The starting design is a 65-residue minibinder that lays its β-strands and loops against a DUF1636 domain-containing protein from an unclassified Enterovirga.

Target: MSGGDPSGNAEGRAPVVISVCVSCRPPDGGDGSPGDALLAALRMAQARGEARDVLIRPVQCLSVCKRPCTIALSRPDGYTYVFGDLDPAIHADAVLECAESYAAQEHGYLLWRERPGPLRRGIVARIPPMTWTTEDGRHPR

Starting design: GYKIIIAYDEEEDRQVLVEKVLSWEILSAEIYPDKHGEPGTYLALLKVRDENGELRTLWAEVKKQ

Structure prediction before any mutation:
């Protein structure tokens, strides 16, 4: 692990992170790398001005190979969301919009109605902040 | 008409299976623009009676047929 601050900005706090699965293969068995395409599309959209403080990184596998492309959206004290079924040709802006909404919330909770449509349908998992513990599993938002 | 794509119970803060919603009695549906949705999709505010006779309010992403 590097000893440096992972943030790409001057604030020094851990950023919101989009982890993009780059090891999944096309569902039709082709030779492409749809994860790499999504990673590149996200970086290009970010360069155009959206979600500038969000860290976009590759990861090898999120173990959701039946629903490519996949990402995880997280922050150390926040909800972790895993989304699948993302299309690298058309969904990069929706992902960054979602990351902006996530970043605006103290713990990254995403209101369902304000989540872009692909990310409502593509939800794989929603995991509460790891330090939150309740007797019945209900958590504040 | 409209096809329900996905449904959500904001009070319970959880998704509701479409097939389950379709097994319930849909009492009313109000259609709204969805500023976060893809073209051709809308939000529906559904009032339903579930299998236990309880009234529920759900949001749904719907597509015009």
């Amino acid at each position: 692990m590097s000893g440096g601050d992972p943030s790409g900005n001057a604030e020094g706090r851990a950023p919101v992170v989009i982890s993009v699965c780059v090891s999944c293969r096309p569902p039709d068995g082709g030779d492409g790398s749809p994860g790499d395409a999504l990673l590149a599309a996200l970086r290009m959209a970010q360069a155009r001005g959206e979600a500038r403080d969000v860290l976009i990184r590759p990861v090898q596998c999120l173990s959701v190979c039946k629903r490519p492309c996949t990402i995880a959206l997280s922050r150390p004290d926040g909800y972790t969301y895993v989304f699948g079924d993302l299309d690298p040709a058309i969904h990069a802006d929706a992902v960054l919009e979602c990351a902006e909404s996530y970043a605006a919330q103290e713990h990254g909770y995403l209101l369902w109605r304000e989540r872009p449509g692909p990310l409502r349908r593509g939800i794989v998992a929603r995991i509460p902040p790891m330090t939150w513990t309740t007797e019945d599993g209900r958590h504040p938002r | 008409g409209y096809k329900i794509i996905i449904a959500y119970d904001e009070e319970e803060d959880r998704q509701v299976l479409v097939e389950k919603v379709l097994s319930w009695e849909i009492l009313s549906a109000e259609i709204y623009p969805d500023k976060h949705g893809e073209p051709g999709t809308y939000l529906a505010l559904l009032k339903v009676r579930d299998e236990n006779g309880e009234l529920r309010t759900l949001w749904a992403e719907v597509k015009k047929q």

The binder's Ile6, Tyr8, Leu43 and Trp59 gather around the target's Trp112, with the last two also touching Arg113. Around them, binder carboxylates meet target arginines: Glu10 pairs with Arg113, Asp13 with Arg126 and Arg141, Asp34 with Arg120, Glu38 with Arg121, and Glu61 with Arg120 and Arg121. All structures and outcomes here are computed, so experiments might disagree. Each trial makes swaps in the template, the best design so far.

In trial 1, the W59K/E61F variant's engagement with the target likely fades sharply. No reliable pose emerges. The swaps remove both the strand 5 indole that covered the target's Trp112 and Arg113 and the nearby carboxylate that paired with Arg120 and Arg121, so their effects cannot be separated.

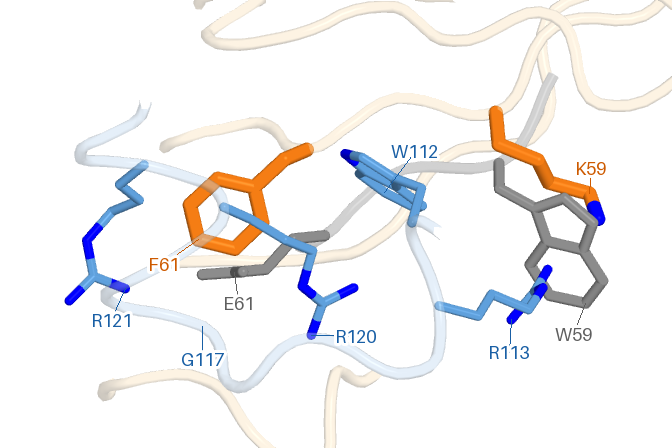
W59K and E61F beside the target's Trp112, Arg113, Arg120 and Arg121, with old side chains gray, new ones orange and target residues blue. Dashes in these pictures mark polar contacts in a single prediction; the text counts only contacts that most of the models share.

In trial 2, I5L/I6D/E61F is predicted to enhance affinity relative to the template. On strand 1, Leu5 only grazes the target's Arg121, while Asp6 hydrogen-bonds to Trp112 and lies against Arg120. Phe61 gives up the glutamate's salt bridges to rest on Trp112, Gly117 and Arg120. In effect, an acid and a hydrophobic group trade places, which may better suit an indole flanked by arginines. All three swaps enter the template.

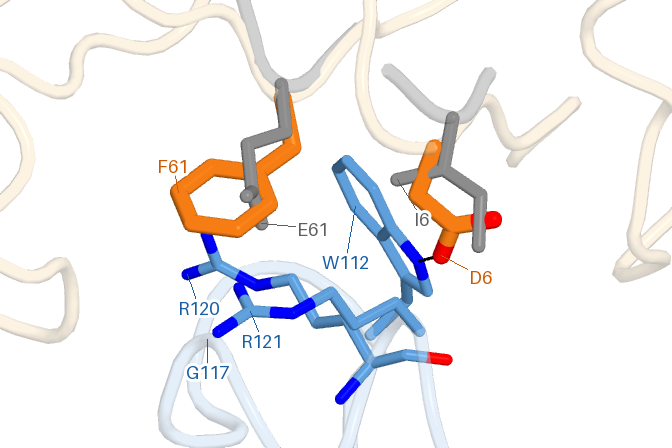
E61F and I6D near the target's Trp112, Gly117, Arg120 and Arg121.

With D34N/W59M, in trial 3, the binder is modelled to hold the target far less firmly. It finds no dependable placement. Asn34 lacks the charge that tied its loop to the target's Arg120, and Met59 replaces the ring over Trp112 and Arg113 with a flexible chain. Either could contribute.

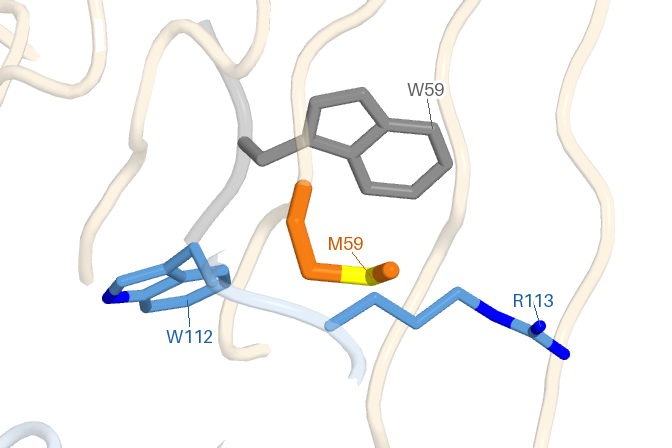
W59M beside the target's Trp112 and Arg113.

If E12R/L22V/W59K, trial 4, is tested, it should come out behind the template. Lys59 still touches the target's Trp112 but leaves Arg113, as does the binder's Glu10. Positions 12 and 22 make no lasting contact before or after. Replacing an acid and adding positive charge near so many arginines may be unfavorable, though no swap is isolated.

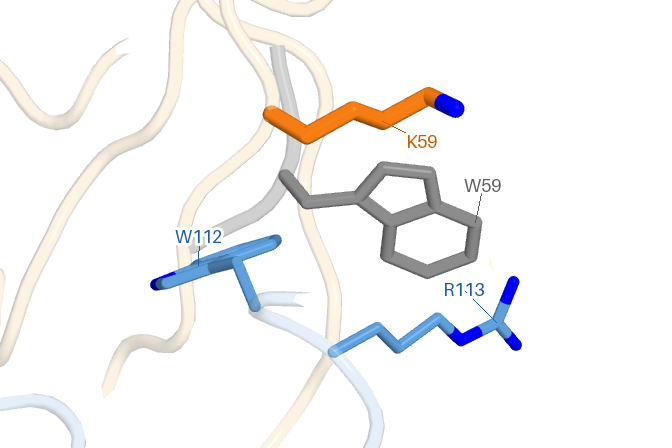
W59K, from trial 4, with the target's Trp112 and Arg113.

In trial 5, the G40N/W59K variant's engagement likely intensifies. Loop position 40 stays clear of the target, and Lys59 lies against Trp112 despite the like charge of Arg113 nearby. The pose shifts, with the binder's Asp6 gaining salt bridges to Arg120 and Arg121, and Glu12 to Arg138. These may outweigh the repulsion. Having also appeared in two poorer variants, W59K seems to depend on its company. Both swaps join the template.

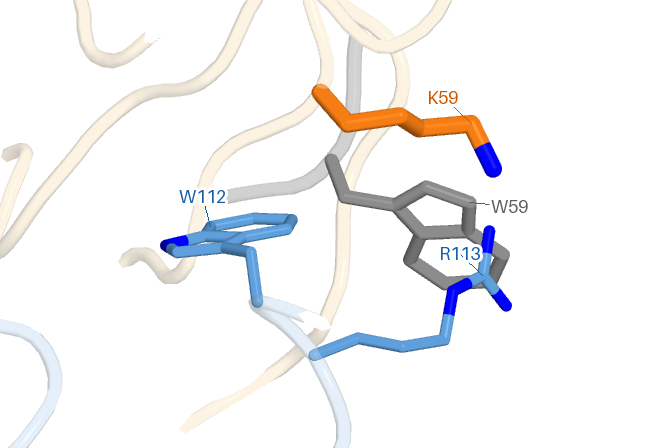
W59K, from trial 5, with the target's Trp112 and Arg113.

In trial 6, Y32E is predicted to reduce affinity compared with the template. The loop tyrosine leaned on the target's Arg113, whereas the glutamate pairs with Arg120. The binder's Leu43 also loses Arg113, and His36 loses Pro118. Another salt bridge apparently does not repay the lost packing, even on this positive surface.

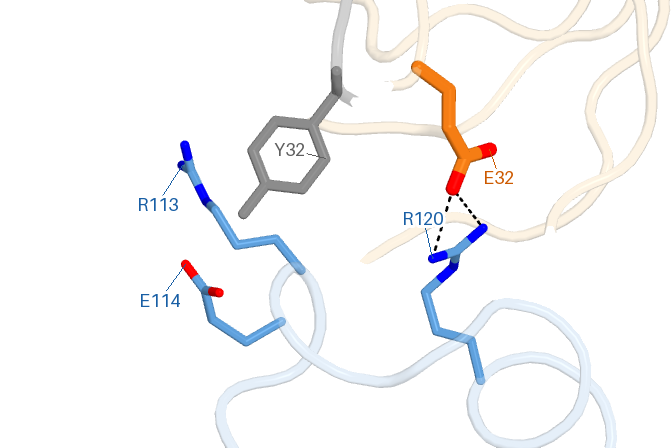
Y32E among the target's Arg113, Glu114 and Arg120.

With D6F/H36D/K59W, in trial 7, the binder is expected to hold the target much more weakly. The model cannot place it with confidence. Phe6 forfeits the aspartate's bonds to the target's Trp112, Arg120 and Arg121. Asp36 puts negative charge where histidine hydrogen-bonded to Glu97 and touched Asp93, inviting repulsion. Restoring Trp59 does not rescue the combination.

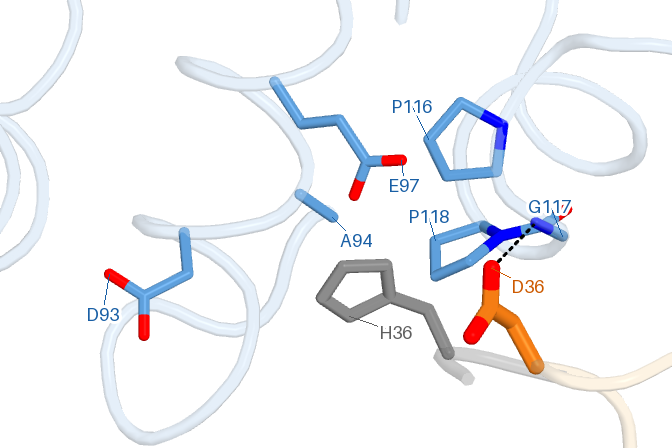
H36D near the target's Asp93, Ala94, Glu97, Pro116 and Pro118.

If D13N, trial 8, is tested, it should fall far behind the template. No convincing complex forms. On strand 2, Asp13 hydrogen-bonded to the target's Tyr109 and held Arg126 through both a backbone hydrogen bond and a salt bridge. Asparagine has nearly the same shape but no charge, so this lone swap suggests that the negative charge is crucial.

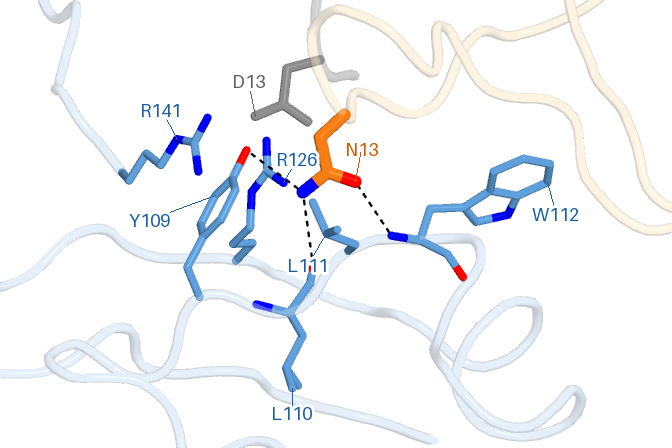
D13N near the target's Tyr109, Trp112, Arg126 and Arg141.

In trial 9, the E12R/D34F variant's engagement likely drops steeply. Arg12 abandons the salt bridge to the target's Arg138. Phe34 loses the one to Arg120 and merely brushes Arg113. The binder's Gln15 picks up new contacts, but these seem a poor return for removing both loop acids.

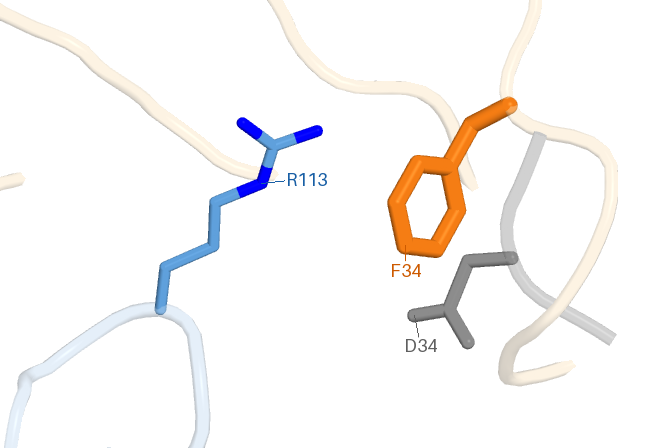
D34F near the target's Arg113, with the old binder laid onto the new pose.

In trial 10, D13E/E38Q/F61Q is predicted to reduce affinity greatly. The pose becomes uncertain. Glu13 lengthens the acid facing the target's Arg126, Gln38 neutralizes a residue that hardly reached Arg121, and Gln61 removes the ring lying across Trp112, Arg113 and Arg120. Losing that ring is a plausible cause, but it is not tested alone.

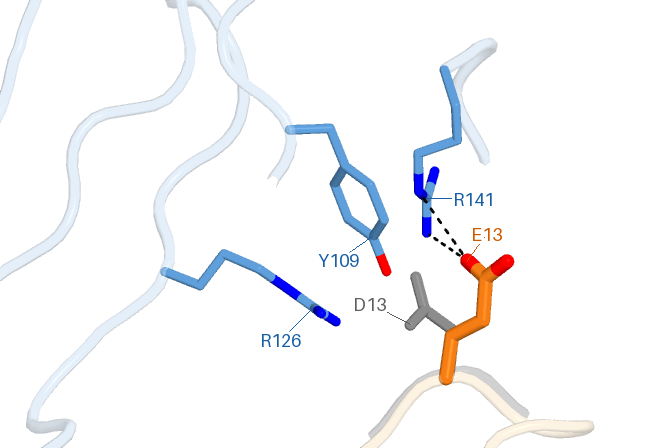
D13E, from trial 10, with the target's Tyr109, Arg126 and Arg141.

With D13E alone, in trial 11, the binder is modelled to hold the target about as firmly as the template does. Glu13 keeps the backbone hydrogen bond to the target's Arg126 but moves its salt bridge to Arg141, while the binder's Tyr8 takes over bonding to Tyr109. Charge thus seems to matter more than length here, and trial 10 probably suffers from its other swaps. The template keeps Asp13.

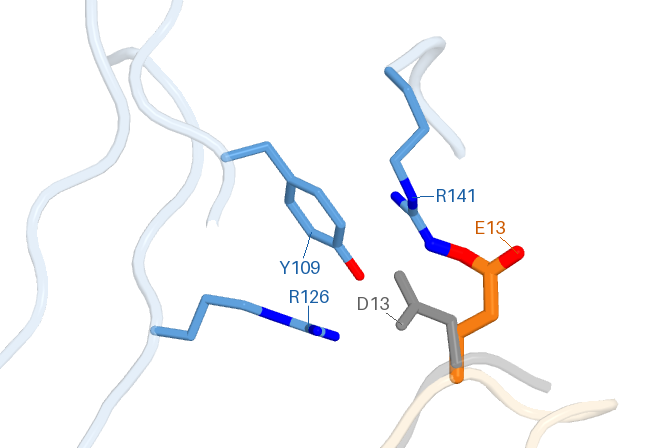
D13E, from trial 11, with the target's Tyr109, Arg126 and Arg141.

If L43F, trial 12, is tested, it should trail the template by a wide margin. On strand 4, leucine touched both Trp112 and Arg113 of the target, but phenylalanine reaches only Arg113. The binder's Glu10 and Glu12 also lose their salt bridges. The larger, rigid ring probably fits poorly and disturbs the surrounding interface.

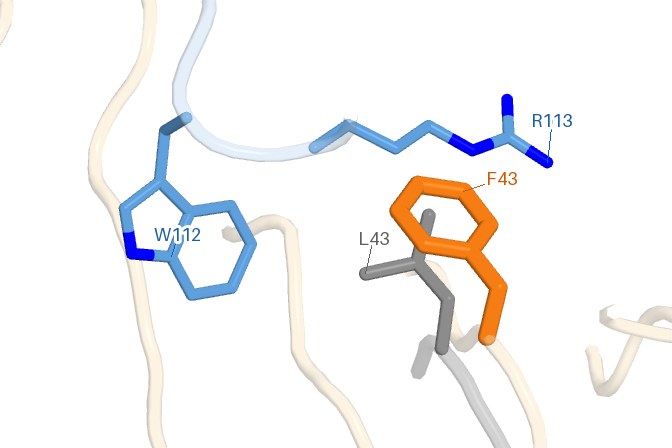
L43F, from trial 12, with the target's Trp112 and Arg113.

In trial 13, the A7L/E12G variant's engagement likely weakens severely. No trustworthy pose results. Leu7 adds bulk to strand 1 where alanine only skimmed the target's Trp112, and Gly12 removes the partner of Arg138 while probably loosening the loop. Crowding, lost charge or both may be responsible.

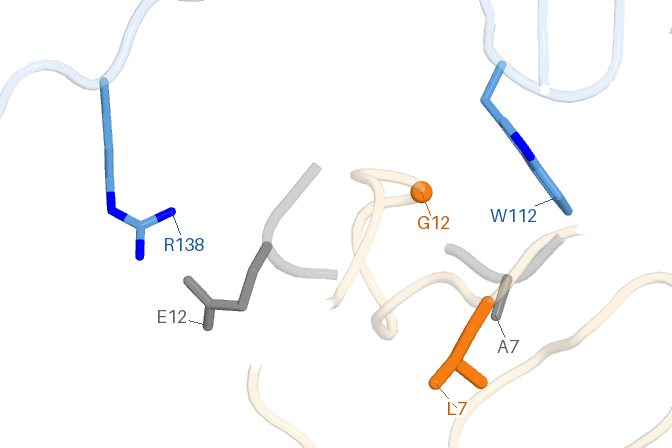
E12G and A7L near the target's Trp112 and Arg138, with the variant laid onto the earlier design's pose.

In trial 14, D13E/Y32L/F61Y is predicted to lower affinity far below the template's. Glu13 again turns to the target's Arg141. Leu32 loses the tyrosine's contact with Arg113, while Tyr61 stays on Trp112 and Arg120 and hydrogen-bonds to the Arg113 backbone. Since D13E alone is about neutral, suspicion falls on the other swaps, and the lost ring at position 32 echoes trial 6.

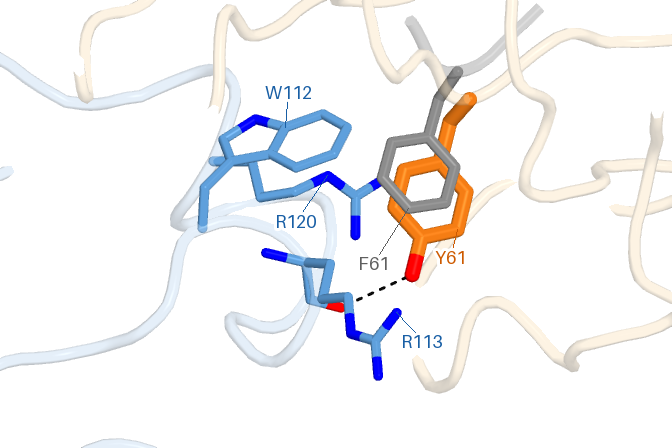
F61Y beside the target's Trp112, Arg113 and Arg120.

With Y32A/H36V/F61K, in trial 15, the binder is expected to grip the target far less firmly. Its position is left unresolved. Ala32 is probably too short to reach the target's Arg113, Val36 cannot form histidine's hydrogen bond to Glu97, and Lys61 brings positive charge to where a ring lay between Arg113 and Arg120. Each is a plausible liability.

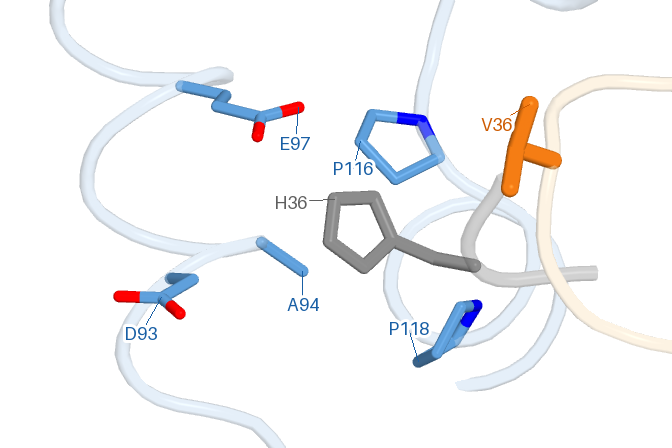
H36V near the target's Asp93, Glu97, Pro116 and Pro118, with the variant laid onto the earlier design's pose.

If D6N/E12F/L43P, trial 16, is tested, it should finish far behind the template. The model settles on no clear arrangement. Asn6 and Phe12 remove the charges that paired with the target's Arg120, Arg121 and Arg138. Pro43 replaces the leucine against Trp112 and Arg113, and may distort strand 4 because proline lacks a backbone amide hydrogen.

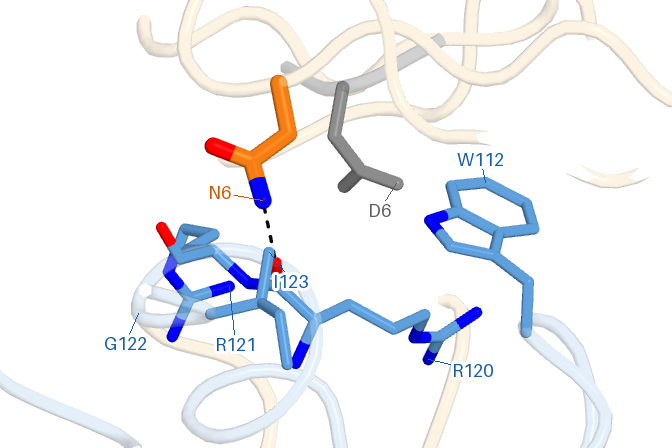
D6N near the target's Trp112, Arg120, Arg121 and Ile123.

In trial 17, the L22V variant's engagement likely strengthens. Neither side chain at this strand 3 position stays in touch with the target, so direct contacts do not explain the gain. Valine favors β-strands and may subtly adjust the sheet. Elsewhere, the binder's Asp13 gains a salt bridge to Arg141 and settles against Tyr109. The result also hints that L22V was not the liability in trial 4. Val22 enters the template.

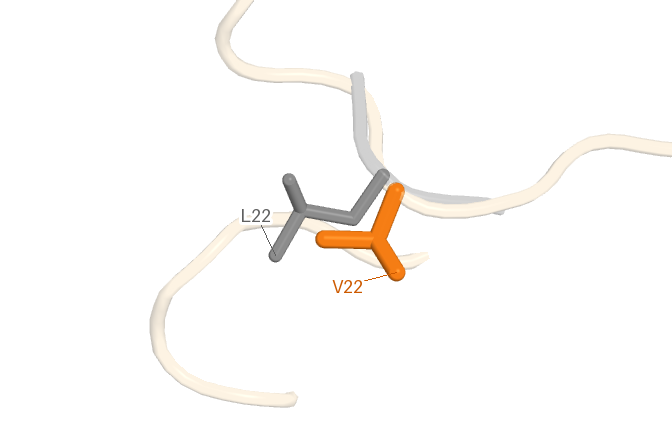
L22V, with no target residue close enough to be drawn.

In trial 18, L43F on this updated template is predicted to reduce affinity sharply. As in trial 12, the ring keeps the target's Arg113 but loses Trp112, and the binder's Glu10 loses its salt bridge to Arg113. The repetition supports the inference that leucine fits this spot better.

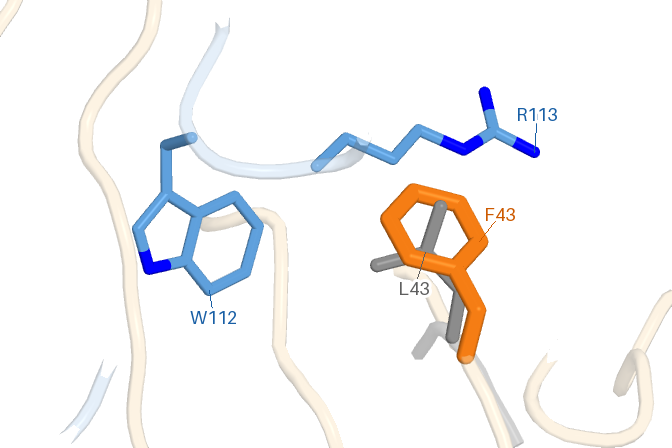
L43F, from trial 18, with the target's Trp112 and Arg113.

The best design overall is that of trial 17, carrying I5L/I6D/L22V/G40N/W59K/E61F. Its interface is modelled with confidence, and it is predicted to bind far better than the starting design.

Final design: GYKILDAYDEEEDRQVLVEKVVSWEILSAEIYPDKHGEPNTYLALLKVRDENGELRTLKAFVKKQ

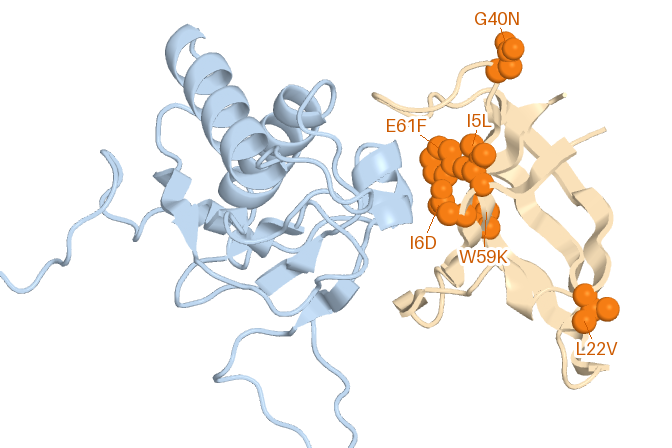
The whole final complex, with the target pale blue, the binder pale orange and the side chains that differ from the start as orange spheres.

Against this target, the predictions favor snug packing around Trp112 and Arg113, bordered by acids that meet the surrounding arginines. The binder's Tyr8, Leu43 and Phe61 supply the packing, joined by Lys59 in the right context. The clearest preferences, from single swaps, are for leucine over phenylalanine at 43, a carboxylate at 13 facing Arg126 or Arg141, tyrosine over glutamate at 32, and valine over leucine at 22, away from the interface.

Contacts and combined swaps also favor Asp6 and Asp34 toward Arg120 and Arg121, Glu10 toward Arg113, Glu12 toward Arg138, and His36 against the acidic patch at Asp93 and Glu97. The predictions argue against neutralizing or reversing those binder acids, adding bulk at 43, and giving up the rings at 32 and 61, even when a new salt bridge is on offer.